The target is an Fe/B12 periplasmic-binding domain-containing protein from Bacteroidota, possibly a single domain of it.

Target sequence: MLSEIVSPNPEAPVMVIFGGSPIRRAEVLNLIKSIDADITAYGVLSQEEGLQLLQSLPLVSLVLIGGRYTEDQRFAIKQFIADKLPHTAVTEPGWAYTYNDENIKKDLTKKLAEKMIIRNINNKTK

Starting nanobody (VHH), numbered sequentially along the chain: EVQLVESGGGVVQPGGSLRLSCVASRINFRFTLLAWYRQTPGNQRDWLATISFSGITHYADSVKGRFTVSRDNAKNTVYLQMNSLRPEDTALYYCRDRHKGYWGQGTLVTVSS

A model of the two together, with the target as the first chain:
């Protein structure tokens, strides 16, 4: 049920994907692999599973909420992020922009780059 | 608070085997990513192996093929099966919660004739 890309680097950014189906979740994970970035990504198939996972993660760089999640599910996920993970970015294909692979890859690349830049600066100054 | 307890260390001859255990408590084990490390005196802790939520494993080159990490979610336990042990495997072995950063107390493995 859970799908994973696990970086051997414990400092790699963490991403969570709320997928609507096993097939589409797998396609989104393949898009993530194509970014050629050192990331850890977890894909879930339900709101309940995804919120339980987010409760176990102290740092998350980016959450993707799949297009098939309802407005109420989406609100609950975003409320949890605002309360518990306030620095986590959110991407919402089909809701914040037109749902297609090119737009998804573009938004993922932009938001991960923003988070990786911030992390690199902090790591260098420590 | 998360609690990680390693066990199974001991003295073994070169070429021997040991199985280490890491029992986790006060944690949602389904979503716990555990890793094994080892430390020799005067050195930093070296990463050895990681096991993901669904059992995907990664290994350091120094132990690949000799060590196997596994998990039993019913027992809240991660195992490290160590085979073909060498004197350079002598160390204090730790488990770690990768995302939360908690460490166990360690279990000592000594490989000597």

None of these binders has been made or tested, and all structures and binding effects are predictions.

Step 1 combines p.Phe31His in CDR1 with p.Ser54Asp and p.Ile56Val in CDR2. The binder's Phe31 rests against target Leu2, Gln52 and Leu53, while its Ser54 hydrogen-bonds to target Glu4 and its Ile56 grazes that residue. The variant is predicted to bind far worse than the starting design, which remains the running best. No reliable pose emerges. An aspartate could repel target Glu4, but the three effects cannot be separated.

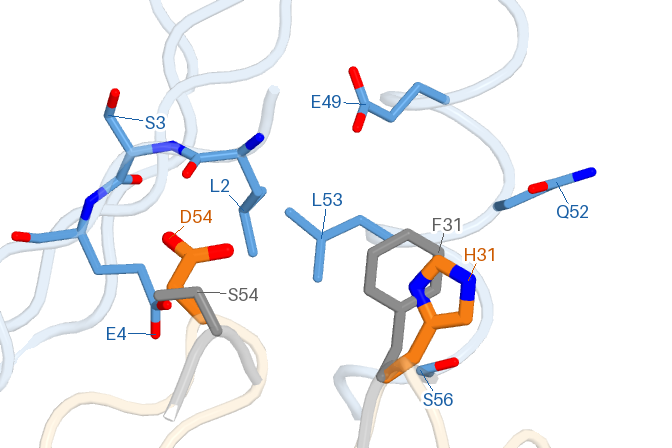
Substitutions p.Phe31His and p.Ser54Asp laid onto the earlier pose near target Leu2, Glu4 and Leu53, with old side chains gray, new ones orange and target residues blue. Throughout, dashed lines are the polar contacts of just the one model drawn; only those that persist from model to model count as bonds in the text.

Step 2 is p.Arg98Gln in CDR3. The arginine lies against target Pro10 and hydrogen-bonds to target Thr40 and the backbone of Ser7 and Asn9. The substitution is predicted to boost binding and joins the running best. Gln98 stays against target Pro10 and hydrogen-bonds to its backbone and to Glu11, so a shorter, neutral amide may fit this loop more easily. Binder Trp47 and Ile56 gain packing, while binder Phe53 loses its hold on target Leu2, Glu4 and Tyr42.

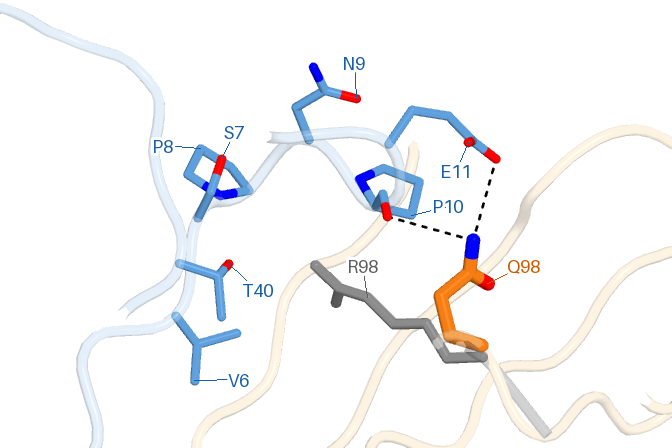
Substitution p.Arg98Gln beside target Ser7, Asn9, Pro10, Glu11 and Thr40.

Step 3, p.Ser54Arg, replaces a serine that hydrogen-bonds to target Glu4 through both backbone and side chain. Predicted binding is essentially unchanged, and the serine stays. Arg54 lies along target Glu4 without forming a salt bridge and hydrogen-bonds to the backbone of target Leu2, apparently an even trade.

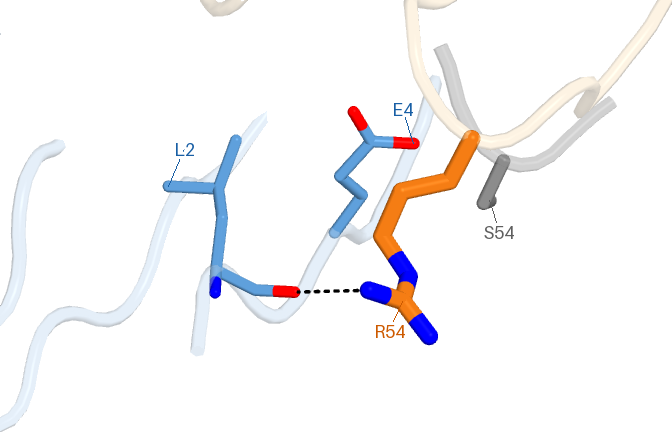
Substitution p.Ser54Arg beside target Leu2 and Glu4.

Step 4 brings together p.Phe31His, p.Ile56Val and p.Gln98Leu. Phe31 touches target Leu2, Gln52 and Leu53, Ile56 touches target Glu4 and Val6, and Gln98 bonds to target Pro10 and Glu11. The combination is expected to reduce affinity sharply and is dropped. His31 keeps only target Leu53, Val56 only target Val6, and Leu98 meets target Pro10 without hydrogen bonds. Binder Arg30 also loses its salt bridge to target Glu49. Any of these losses could contribute.

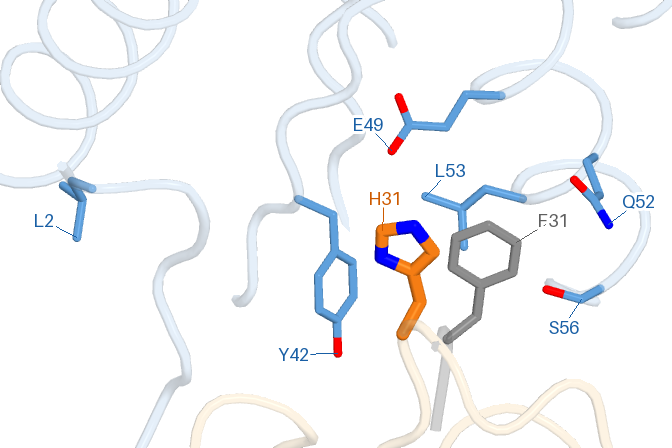
Substitution p.Phe31His beside target Leu2, Gln52 and Leu53.

In step 5, p.Ser54Val removes the hydroxyl that bonds to target Glu4. The result is a much poorer predicted binder, with no dependable pose, and is set aside. Since arginine is tolerated here, the lost hydroxyl is unlikely to be the whole cause. Valine branches next to the backbone and may crowd this part of CDR2.

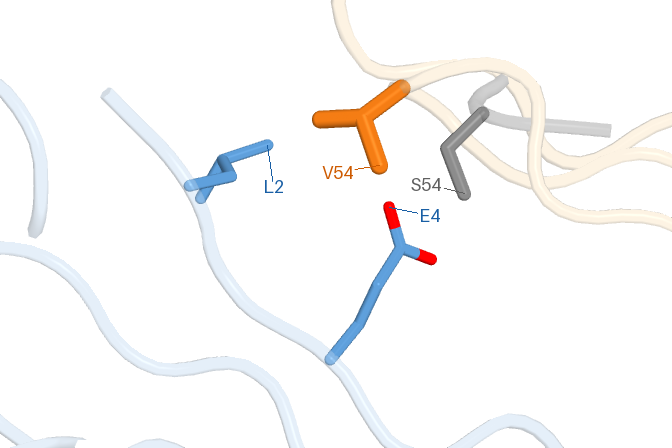
Substitution p.Ser54Val beside target Leu2 and Glu4.

Step 6 tries p.His99Trp in CDR3, where the histidine hydrogen-bonds to target Tyr42 and nestles against it and Leu57. Tryptophan is predicted to impair binding severely, so the histidine remains. The complex cannot be modelled with confidence, perhaps because a double ring is too bulky for this space.

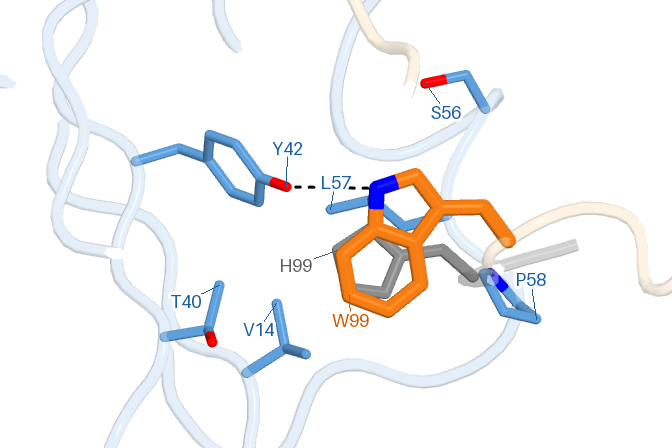
Substitution p.His99Trp among target Val14, Tyr42 and Leu57.

Step 7 is p.Ser52Thr, at another CDR2 serine that hydrogen-bonds to target Glu4. This is predicted to diminish binding greatly and is not kept. There is no trustworthy pose to inspect. Threonine still offers a hydroxyl, which suggests that its extra methyl group lacks room.

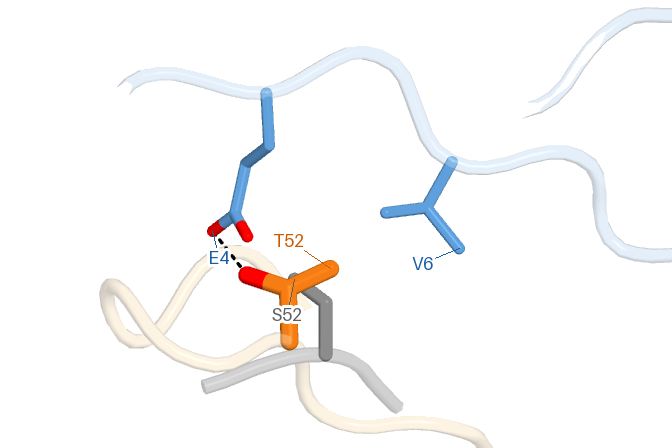
Substitution p.Ser52Thr beside target Glu4 and Val6.

Step 8, p.Thr50Trp, changes a CDR2 threonine that only brushes target Pro10. The variant is predicted to bind much worse, and the running best stands. No convincing pose is found. A light contact need not mean spare room, and the large indole may hold the target's loop away.

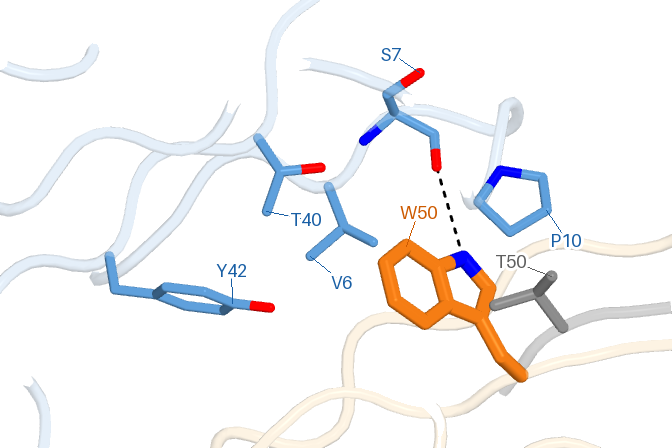
Substitution p.Thr50Trp near target Val6, Pro10 and Tyr42.

Step 9 combines p.Ser54Asn, p.His58Trp and p.His99Val. Ser54 bonds to target Glu4, and His99 sits against target Tyr42 and Leu57. His58, in CDR2, lies along target Val6, Ser7 and Pro8 and hydrogen-bonds to the Val6 backbone. Together the substitutions are expected to reduce affinity drastically, and none is retained. With three contact sites altered and no reliable pose, the cause stays open.

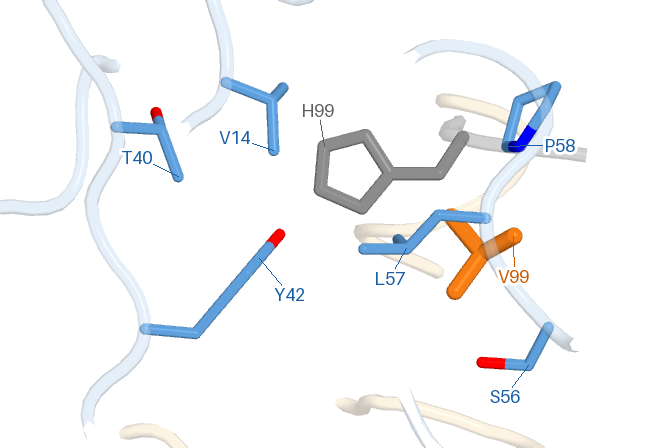
Substitution p.His99Val among target Val14, Tyr42 and Leu57.

Step 10 makes p.Lys100Arg in CDR3, where the lysine leans on Ser56 at the end of a target helix. The change is expected to enhance affinity and is carried forward. Arg100 keeps that contact and hydrogen-bonds to both the side chain and the backbone of target Ser56, probably because its guanidinium group can reach several acceptors at once. Binder His99 gains contact with target Val14, and binder Phe31 exchanges target Leu2 for Glu49.

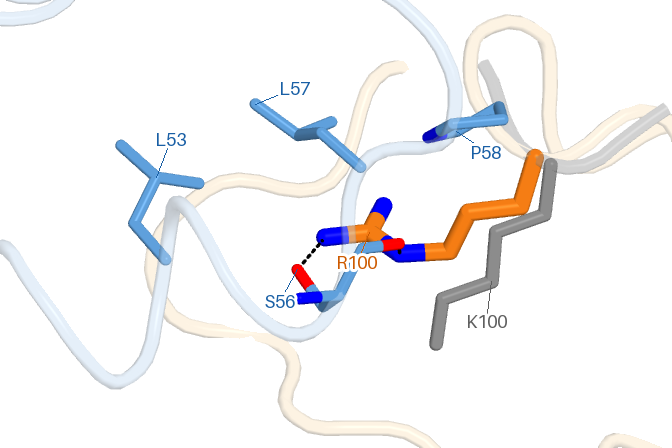
Substitution p.Lys100Arg beside target Ser56, Leu57 and Pro58.

Step 11 is p.Phe53Met, at a CDR2 residue that now makes only glancing contact with target Glu4. The variant is predicted to bind about as well as the running best and is not adopted. Met53 reaches target Leu2, Tyr42 and Leu53 and makes a backbone hydrogen bond to Glu4, while binder His99 loses target Val14. The added contacts do not explain the flat result.

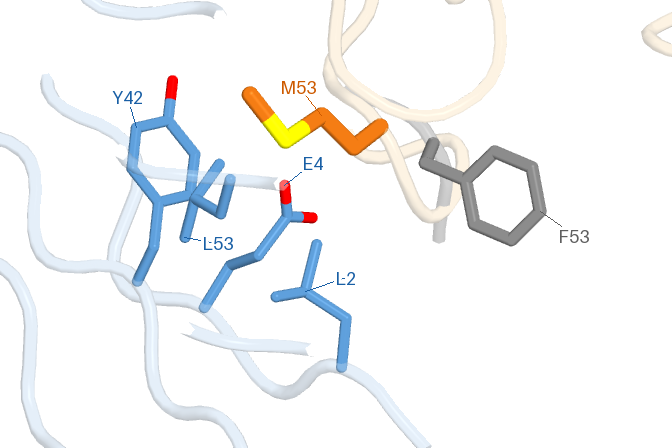
Substitution p.Phe53Met among target Leu2, Glu4, Tyr42 and Leu53.

In step 12, p.Arg100Ile replaces the arginine bonded to target Ser56. Isoleucine makes this a far poorer predicted binder, so the arginine stays. Ile100 touches only target Pro58, and binder Gln98 loses its hydrogen bonds to target Pro10 and Glu11. A short, branched, nonpolar side chain seems ill suited to this helix end and may unsettle the rest of CDR3.

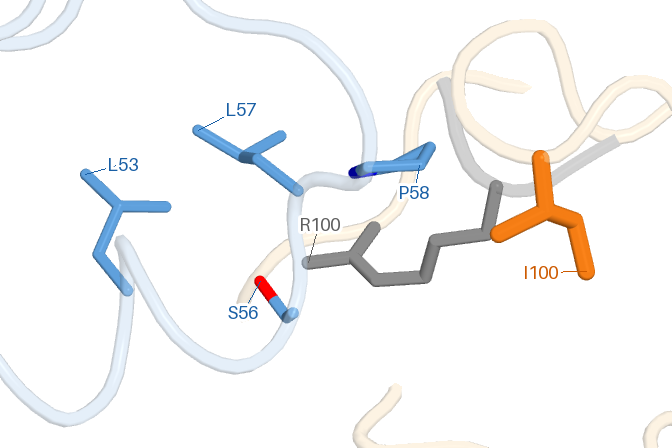
Substitution p.Arg100Ile beside target Ser56 and Pro58.

Step 13 joins p.Arg30His and p.Phe31Trp in CDR1 with p.Ser52Arg. Arg30 forms a salt bridge with target Glu49 but also lies near the like-charged target Arg25. Phe31 contacts target Tyr42, Val44, Glu49 and Leu53, and Ser52 bonds to target Glu4. The set is predicted to impair binding heavily and is discarded. It yields no credible pose. Crowding at position 52 would fit the threonine result, though either CDR1 substitution could also be responsible.

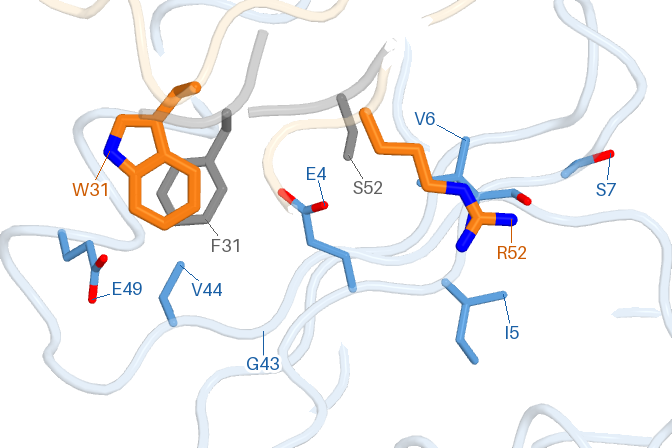
Substitutions p.Phe31Trp and p.Ser52Arg laid onto the earlier pose near target Glu4, Val6, Val44 and Glu49.

Step 14, p.His58Ala, removes the ring that lies along target Val6, Ser7 and Pro8 and bonds to the Val6 backbone. A large drop in affinity is expected, and the histidine is kept. Ala58 reaches only target Pro8, and binder Arg96 and Gln98 both lose their bonds to target Glu11. The histidine probably helps seat this whole target loop against the binder.

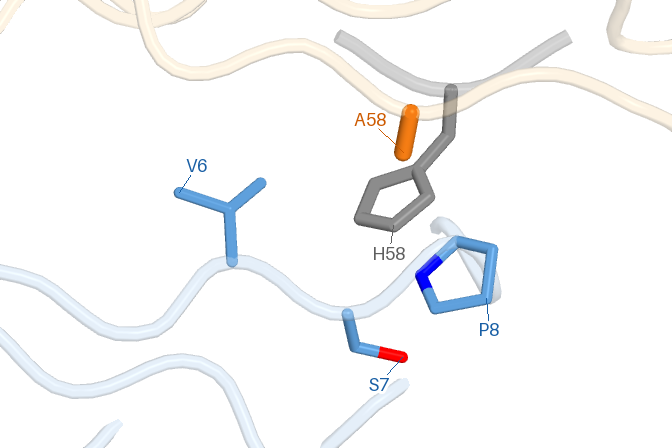
Substitution p.His58Ala beside target Val6, Ser7 and Pro8.

Step 15 combines p.Phe53Met, p.Ser54Met and p.His99Tyr. Phe53 skims target Glu4, Ser54 hydrogen-bonds to it, and His99 contacts target Val14, Tyr42 and Leu57. The trio is predicted to improve binding and becomes the running best. Met53 settles against target Leu2, Tyr42 and Leu53, Met54 against target Leu2 and Glu4, and both make backbone hydrogen bonds to Glu4. Tyr99 keeps the histidine's partners, including the hydrogen bond to target Tyr42.

Binder Leu33 and Thr50 also close on target Pro10, while binder Arg30 loses its salt bridge and His58 its hydrogen bond. Broader nonpolar packing may outweigh those losses. Met53 makes little difference alone, so the gain probably involves Met54, Tyr99 or the combination.

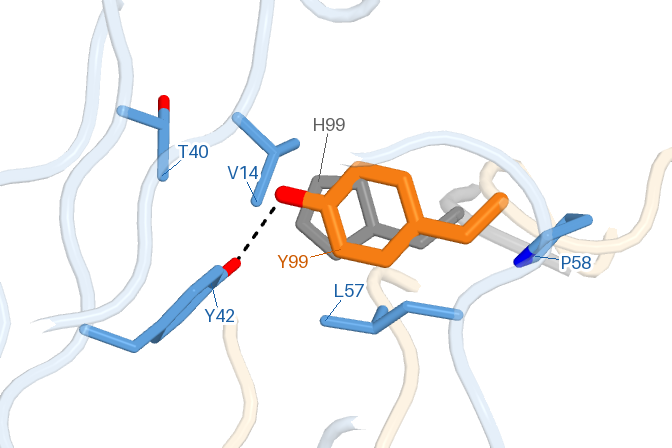
Substitution p.His99Tyr among target Val14, Tyr42 and Leu57.

Step 16 makes p.Phe31Tyr, p.Tyr99Ile and p.Arg100Met. At this point Phe31 touches target Leu53, Tyr99 meets target Val14, Tyr42 and Leu57, and Arg100 rests on target Pro58. The variant is predicted to bind far worse and is not taken up. Its pose is too uncertain to interpret. Losing the polar ring at 99 or the charge at 100 could matter, but no substitution is isolated.

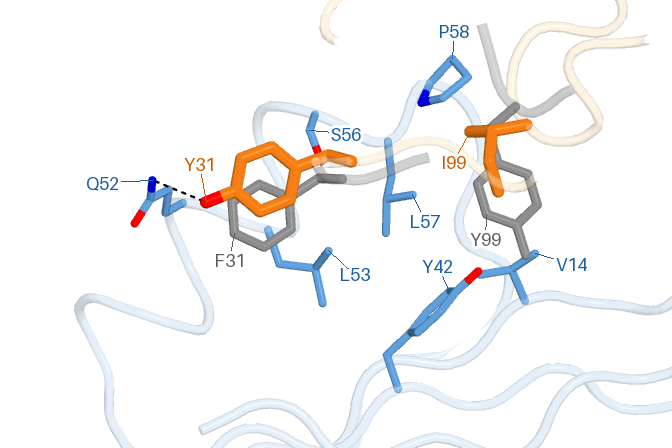
Substitutions p.Tyr99Ile and p.Phe31Tyr near target Val14, Tyr42, Leu53 and Leu57.

The best design overall comes from step 15 and carries p.Phe53Met, p.Ser54Met, p.Arg98Gln, p.His99Tyr and p.Lys100Arg. It is a far better predicted binder than the start, with a confidently modelled interface.

Final sequence: EVQLVESGGGVVQPGGSLRLSCVASRINFRFTLLAWYRQTPGNQRDWLATISMMGITHYADSVKGRFTVSRDNAKNTVYLQMNSLRPEDTALYYCRDQYRGYWGQGTLVTVSS

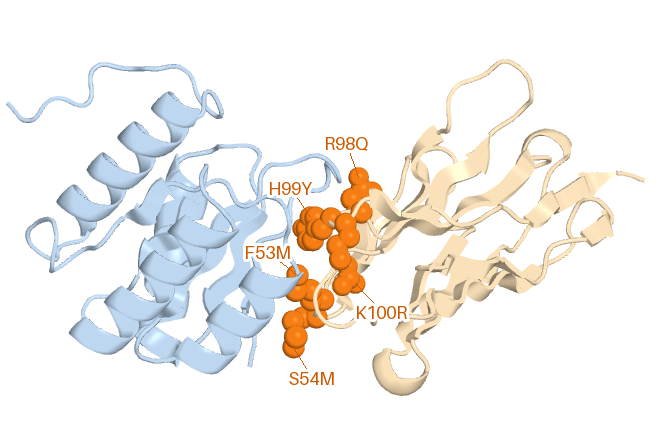
The whole final complex, with the target pale blue, the binder pale orange and side chains that differ from the start as orange spheres.

Against this target, the predictions favor a binder whose CDR2 follows the stretch from Leu2 to Pro8. That means a small serine at 52 to bond with target Glu4 and a histidine at 58 to cover target Val6 and Pro8. Flexible, unbranched methionines suit 53 and 54, though their benefit appears only together with Tyr99. Binder Phe31 covers target Leu53, and binder Leu33, Trp47 and Thr50 gather around target Pro10.

In CDR3, the predictions favor Arg96 and a neutral Gln98 facing target Glu11, a single hydrogen-bonding ring at 99 against target Val14, Tyr42 and Leu57, and arginine at 100 near target Ser56 and Pro58. They argue against tryptophan at 50 or 99, side chains branched next to the backbone at 52, 54 or 100, and trimming His58 to alanine.